The binder, an antibody Fv, covers a patch of helices and an adjoining loop on the acyl carrier protein of Nocardia terpenica, a surface that mixes acidic and hydrophobic side chains. All structures and binding effects here are predicted by computation, not measured.

Target: MNESTAADLHAQVRKIVAAVLDIDETELTDESSFIDDFDADSLQVIEMFSRFEKFLGVKVPNEDEVEMDNLPQAYALVAAHRHEVVNA

Starting design: VH: EVQLVESGGGLIQPGGSLRLSCAASGFTFSDNYMSWVRQAPGKGLEWVSVIGSEDNTFYADSVKGRFTISRDNSKNTLYLQMSSLRAEDTAVYYCARIGKNDESYWGQGTMVTVSS VL: DIQMTQSPFTLSASVGDRVTITCRASQSIRKNLNWYQQKPGKAPKLLIYAASNLASGVPSRFSGSESGTDFTLTISSLQPEDFATYYCQQIRSLPWTFGQGTKVEIK

Here is the predicted structure of the unmutated complex.
Amino acid sequence: MNESTAADLHAQVRKIVAAVLDIDETELTDESSFIDDFDADSLQVIEMFSRFEKFLGVKVPNEDEVEMDNLPQAYALVAAHRHEVVNA
Amino acid sequence: EVQLVESGGGLIQPGGSLRLSCAASGFTFSDNYMSWVRQAPGKGLEWVSVIGSEDNTFYADSVKGRFTISRDNSKNTLYLQMSSLRAEDTAVYYCARIGKNDESYWGQGTMVTVSS
Amino acid sequence: DIQMTQSPFTLSASVGDRVTITCRASQSIRKNLNWYQQKPGKAPKLLIYAASNLASGVPSRFSGSESGTDFTLTISSLQPEDFATYYCQQIRSLPWTFGQGTKVEIK
Repeated sequence: MNESTAADLHAQVRKIVAAVLDIDETELTDESSFIDDFDADSLQVIEMFSRFEKFLGVKVPNEDEVEMDNLPQAYALVAAHRHEVVNA
Repeated sequence: EVQLVESGGGLIQPGGSLRLSCAASGFTFSDNYMSWVRQAPGKGLEWVSVIGSEDNTFYADSVKGRFTISRDNSKNTLYLQMSSLRAEDTAVYYCARIGKNDESYWGQGTMVTVSS
Repeated sequence: DIQMTQSPFTLSASVGDRVTITCRASQSIRKNLNWYQQKPGKAPKLLIYAASNLASGVPSRFSGSESGTDFTLTISSLQPEDFATYYCQQIRSLPWTFGQGTKVEIK
């Protein structure tokens, strides 16, 4: 009972990241650095984690030392910590 | 108009506990991260804690394990539960929304004095 | 942790003077720096966000600039209401850290 595919999960991650950074999704590539290309800060990273939990069922590691600066890192984080949704 | 109003400060002995409150208005409280920043008398500003919109929490090392940040979105209120208080916790405590944009808001602060 | 080294700690100036306050970050923070003004008994007030953007309602005599890890707050012509303490803050990484403050005093 899989409610999403890997491609669908990646699309949702990209949408969340673009919204938090206040940019168009087309500005994001796998080579984009959130810090270097879009000047991301700790507040924006906190917000990304909050939305991953809310919308993707991810149990984000509860510490500010988790490194996430590009889409491949975000995909890996979400995939590694996603929980099967039991209740909506 | 955005307002942040702190309360709950006072004089407490070392080892004691105290709960600070921050009443918020004028913005969508539930969608925002909120923080506490403190300032010891005659000293600079020190970040204490921040809470995100999904109640994820972060703490300065100096207070980790002793302070708990929380929020009640139904009351638009931010809290700081302080325990095992020490003399070095003596400060004015500000409730703040801090960001990289023009939307930075601070309350007027509440004084906590930890003294024998 | 990222350390913010602010200088000078105290600055004496007259109305009309050009005032310059600096902060140096111990590592790159890009533009993740806020400047605040604080008057005695009051909360900090945002002056500059993202290193160089003037906050709403702040007079144009205030400006911010950066070069590498060096950040500068400038008051082009000091006014009586500008005697206060000024702080920089980095928001690149937790723990968020502030400079130690610059008290601008009347000469």

Numbering runs sequentially along each chain. Binder residues are marked heavy or light, and all others belong to the target.

## Heavy 58, light 32 and 91

Q: What does heavy F58N + light N32R + light I91K do to the starting design?

A: This mutant is predicted to bind worse. It removes hydrophobic side chains from CDR-H2 and CDR-L3 and adds positive charge to CDR-L1 and CDR-L3. Neither it nor the start has a reliable pose, so contacts cannot explain the drop. The start remains the running best.

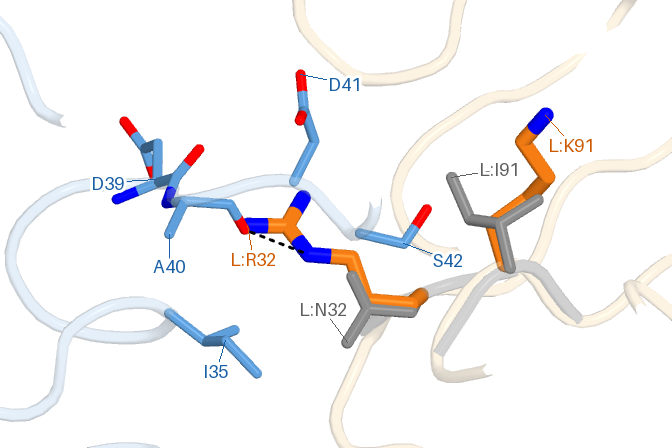
Light N32R + light I91K near target D39, D41 and S42, with old side chains gray, new ones orange and target residues blue. Here and below, any dashes link polar atoms that lie close in one sampled model; the text goes by what most predictions agree on, which may be fewer bonds.

## Light 31

Q: How does light K31R fare?

A: Predicted binding stays about the same. The replacement keeps a positive charge in CDR-L1, and the pose remains uncertain. It is not kept.

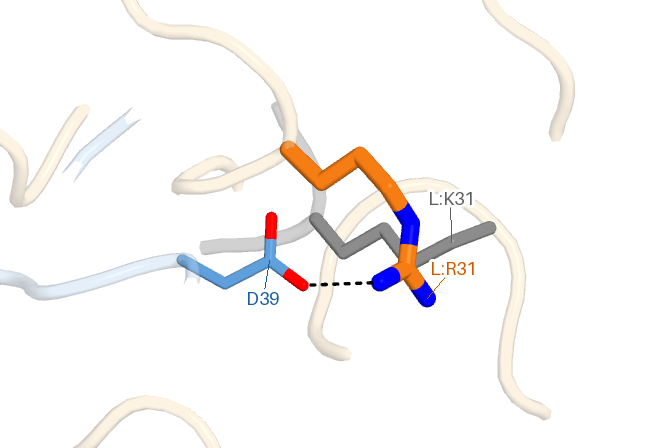
Light K31R with target D39.

## Heavy 53 and light 93

Q: What comes of heavy S53T + light S93R?

A: The mutant is predicted to bind far better and becomes the running best. A defined pose emerges, in which light R93 of CDR-L3 lies against I35 and hydrogen bonds to the A40 backbone, while heavy T53 of CDR-H2 grazes S50. Arginine's long stem and polar tip suit that pairing, but the credit cannot be divided between the replacements.

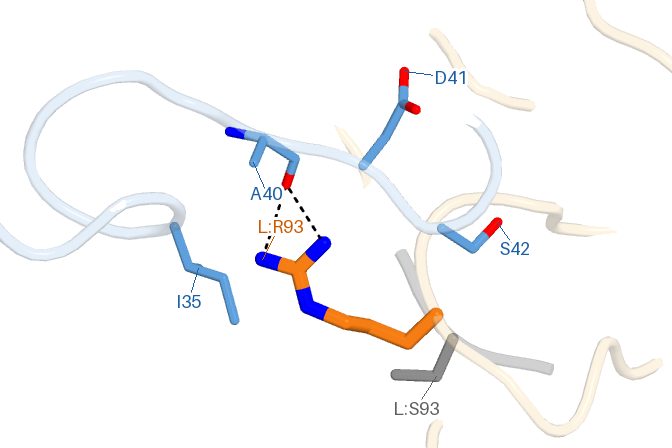
Light S93R with target I35, A40, D41 and S42.

## Heavy 59, light 32 and 94

Q: What about heavy Y59W + light N32T + light L94V?

A: It is predicted to bind far worse and is dropped. In the running best, the heavy Y59 backbone hydrogen bonds to D64, light N32 brushes D41, and light L94 rests on I46. The mutant has no dependable pose. Valine may be too short to reach I46, though any of the replacements could be responsible.

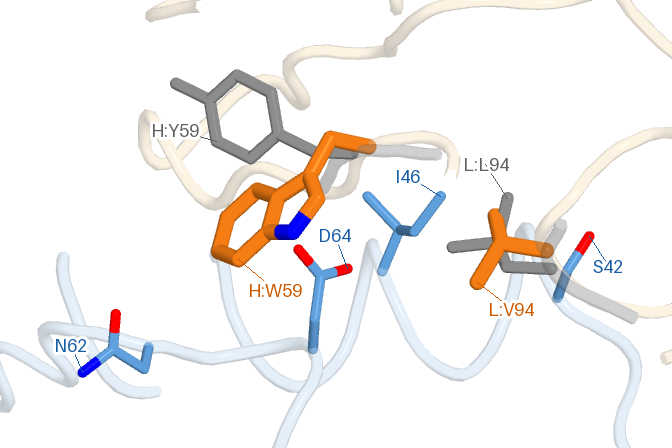
Light L94V + heavy Y59W with target S42, I46 and D64.

## Heavy 54, 57 and 58

Q: How does CDR-H2 respond to heavy E54W + T57N + F58I?

A: The prediction is far worse binding, so the running best stands. Heavy E54 lies against S50 and K54, the heavy T57 backbone bonds to E63, and heavy F58 spreads over I46, F49, E63 and D64. With all of them replaced, the pose becomes uncertain. Losing the broad aromatic ring is one plausible cause.

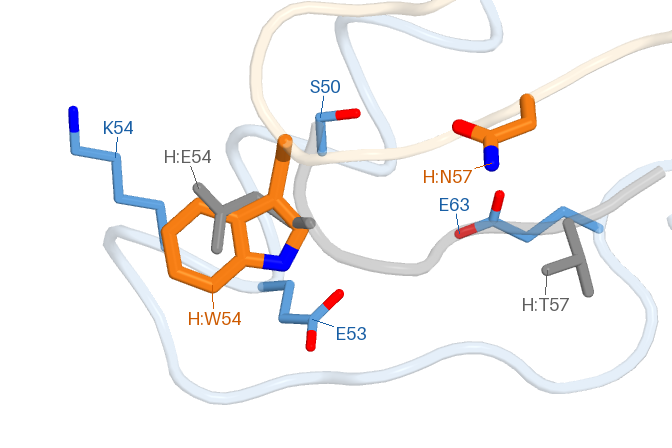
Heavy E54W + T57N with target S50, E53, K54 and E63.

## Light 92

Q: What happens with light R92K?

A: This mutant is predicted to bind far worse and is set aside. Light R92 forms a salt bridge with D39 and hydrogen bonds to the backbones of D39 and A40. Lysine keeps only the backbone-to-backbone bond with S42. The pose shifts, giving light R93 a salt bridge with E67 but costing heavy T57 and F58 their contacts around E63 and D64. In this setting, charge alone seems insufficient to hold the loop.

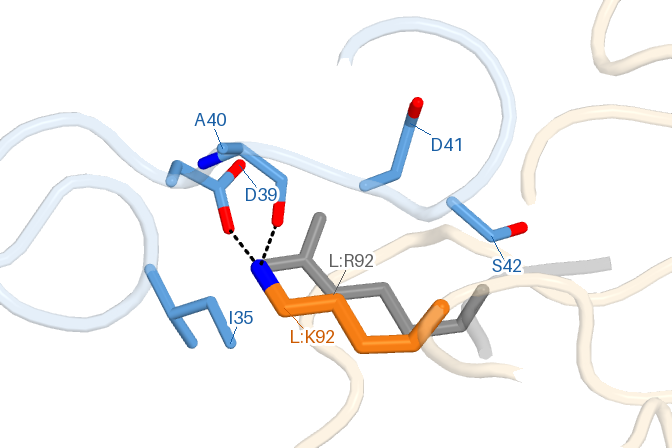
Light R92K with target D39, A40, D41 and S42.

## Light 91

Q: And light I91L?

A: Far worse binding is predicted, and isoleucine stays. Light I91 hydrogen bonds to S42 through its backbone, which leucine could also do, yet no clear pose survives. The contacts do not explain this, although isoleucine's branching may help shape CDR-L3.

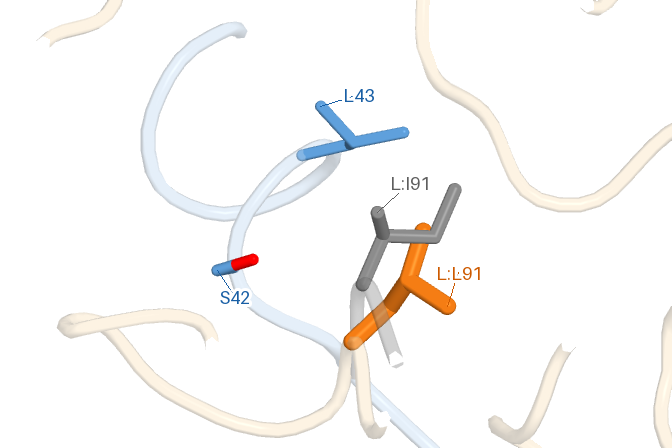
Light I91L with target S42 and L43.

## Heavy 50 and light 92

Q: What is the effect of heavy V50W + light R92S?

A: The pair is predicted to bind far worse and is discarded, its pose unresolved. Heavy V50 sits against I46, where tryptophan may be too bulky, and serine at light 92 cannot form a salt bridge with D39. Either could account for the loss.

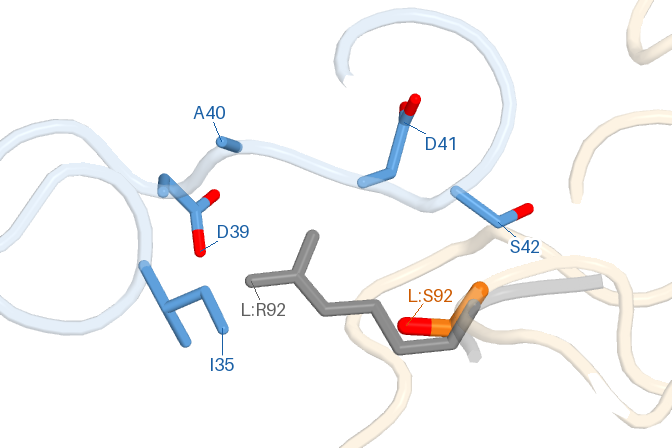
Light R92S with target D39, A40, D41 and S42.

## Heavy 56 and light 30

Q: Where does heavy N56R + light R30W lead?

A: It leads to a design predicted to bind far worse, with no settled pose, and neither replacement is kept. Heavy N56 hydrogen bonds to S50 and the I46 backbone while nestling against F49 and E63, a niche arginine may overfill. Tryptophan at light 30 also gives up a salt bridge with D39.

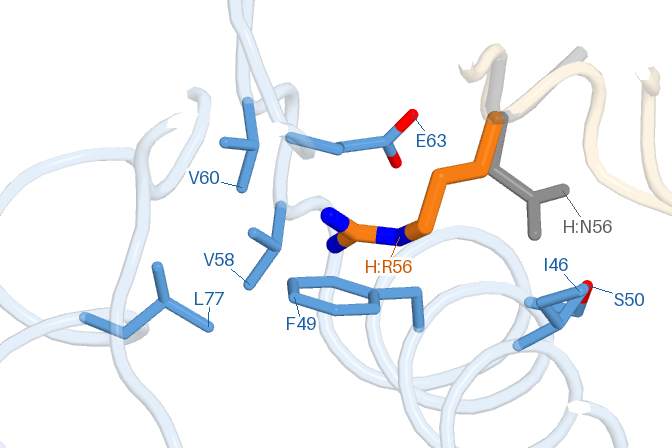
Heavy N56R with target I46, F49, S50 and E63.

## Heavy 33 and 58

Q: How does heavy Y33R + F58D compare?

A: It is predicted to bind far worse than the running best, which is retained. In CDR-H1, heavy R33 keeps the tyrosine's contact with L43 and adds a salt bridge with D41. Heavy D58, however, makes no lasting contact, perhaps because a small acid suits neither hydrophobic I46 and F49 nor acidic E63 and D64. The pose shifts, and heavy N56 loses its hold on I46 and F49.

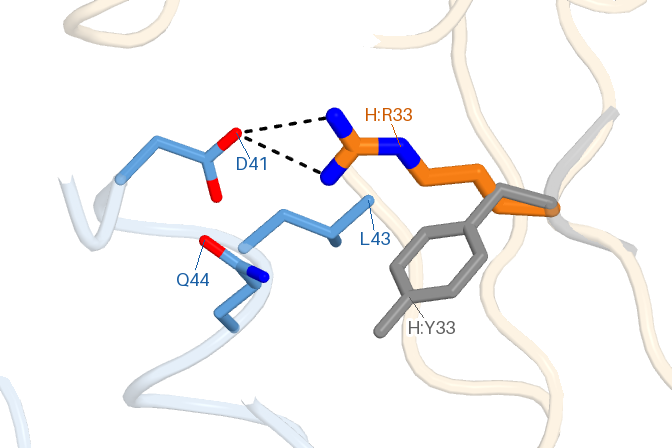
Heavy Y33R with target D41, L43 and Q44.

## Heavy 59 and 100, light 94

Q: What follows from heavy Y59F + heavy K100Y + light L94S?

A: Once more the mutant is predicted to bind far worse, lacks a trustworthy pose and is dropped. Heavy K100 in CDR-H3 touches L43 and forms a salt bridge with D41, which tyrosine cannot make. Serine at light 94 offers I46 little hydrophobic surface. Heavy Y59 bonds to D64 only through its backbone, so its part is unclear.

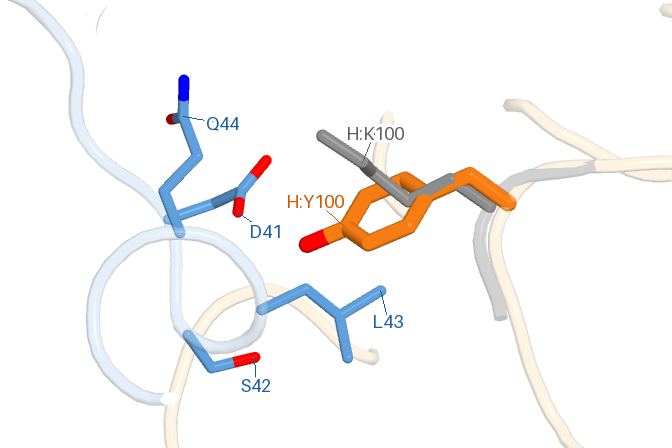
Heavy K100Y with target D41, S42, L43 and Q44.

## Heavy 58

Q: What does heavy F58L do alone?

A: It is predicted to bind far worse, so phenylalanine stays. Leucine is also hydrophobic, but the pose becomes uncertain. This suggests that covering I46, F49, E63 and D64 takes a large, flat ring, consistent with the mutants carrying asparagine, isoleucine or aspartate here.

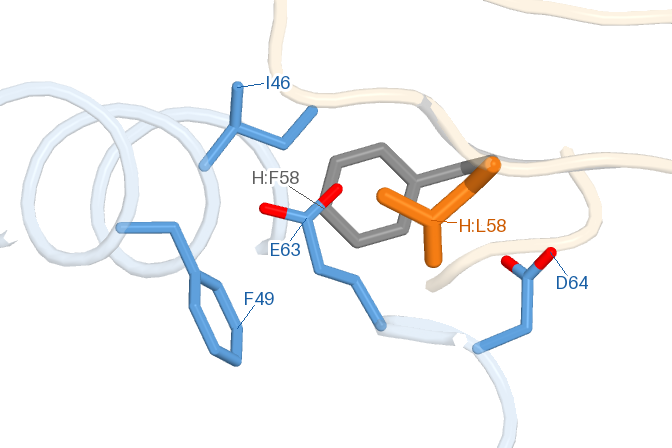
Heavy F58L with target I46, F49, E63 and D64.

## Heavy 99

Q: What about heavy G99N?

A: The mutant is predicted to bind worse and is not adopted. Both residues only skim L43, so contacts offer no explanation. CDR-H3 may benefit from glycine's backbone freedom.

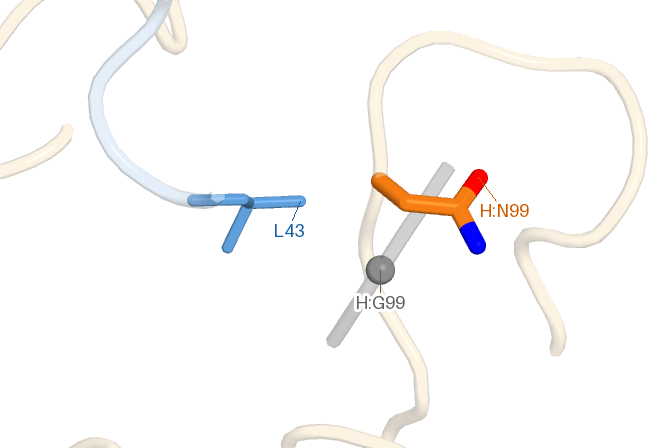
Heavy G99N with target L43.

## Heavy 55

Q: What changes with heavy D55S?

A: This one is predicted to bind better and becomes the running best. Heavy D55 in CDR-H2 hardly touches E53, whereas serine hydrogen bonds to it through both side chain and backbone. Removing a negative charge probably lets the loop approach, even though heavy E54 now sits near the like-charged E53.

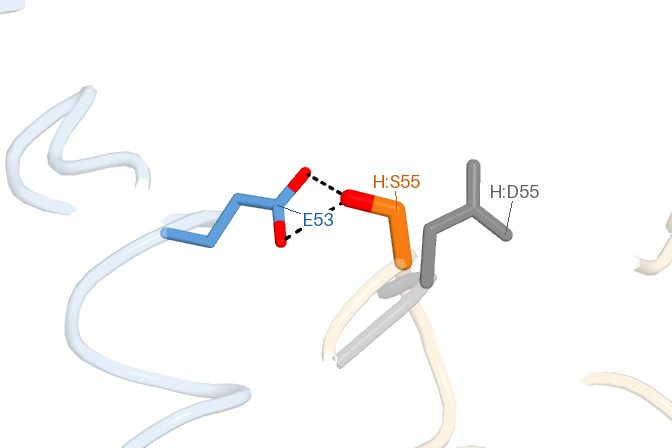
Heavy D55S with target E53.

## Heavy 57, light 32 and 92

Q: What results from heavy T57S + light N32K + light R92K?

A: The combination is predicted to bind better and is carried forward. Light K32 turns asparagine's hydrogen bond with D41 into a salt bridge, while heavy K100 leaves D41 and L43 to pair with E47. Light K92 now keeps arginine's bonds to D39, A40 and S42 and also touches D41, so its earlier loss appears to depend on context. Heavy S57 grazes E63 and D64, where threonine had no steady contact by this stage. No single replacement can be credited.

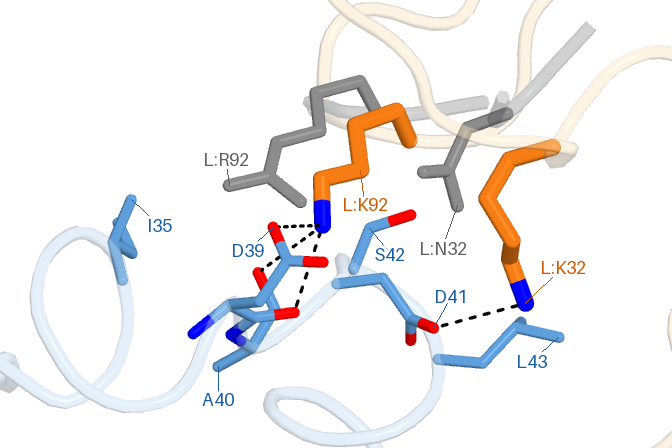
Light R92K + light N32K with target D39, A40, D41 and S42.

## What the target wants

The best design overall carries heavy S53T + D55S + T57S and light N32K + R92K + S93R. It is predicted to bind far better than the start, with a confidently modelled interface.

Final design: VH: EVQLVESGGGLIQPGGSLRLSCAASGFTFSDNYMSWVRQAPGKGLEWVSVIGTESNSFYADSVKGRFTISRDNSKNTLYLQMSSLRAEDTAVYYCARIGKNDESYWGQGTMVTVSS VL: DIQMTQSPFTLSASVGDRVTITCRASQSIRKKLNWYQQKPGKAPKLLIYAASNLASGVPSRFSGSESGTDFTLTISSLQPEDFATYYCQQIKRLPWTFGQGTKVEIK

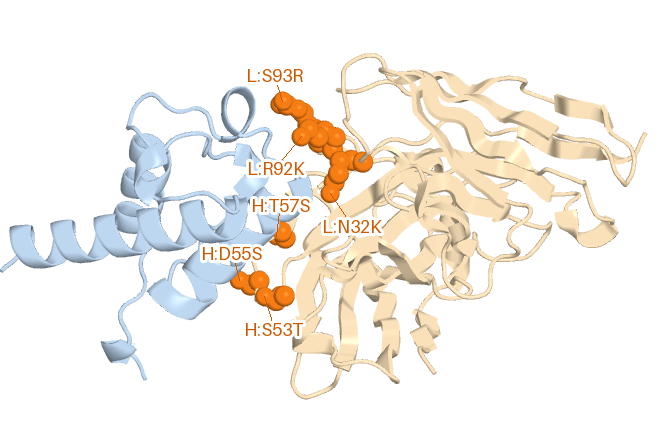
The final complex, with the target pale blue, the binder pale orange and side chains that differ from the start as orange spheres.

The predictions favor positive side chains facing the acidic residues: light R30 and K92 at D39, light K32 at D41, and heavy K100 at E47. Light R93 lies on I35, and the backbones of light I91 and K92 hold S42.

Over the hydrophobic patch of L43, I46 and F49, they favor the rings of heavy Y33, heavy F58 and light W96, along with compact heavy V50. Of these, only heavy F58 is tested alone. Beside S50 and E53, they favor small, neutral hydrogen bonders: heavy T53, S55 and N56.

They disfavor an acid at heavy 55, losing the ring at heavy 58, asparagine at heavy 99 and leucine at light 91. Even a conservative replacement such as light R92K needs judging together with the rest of the design.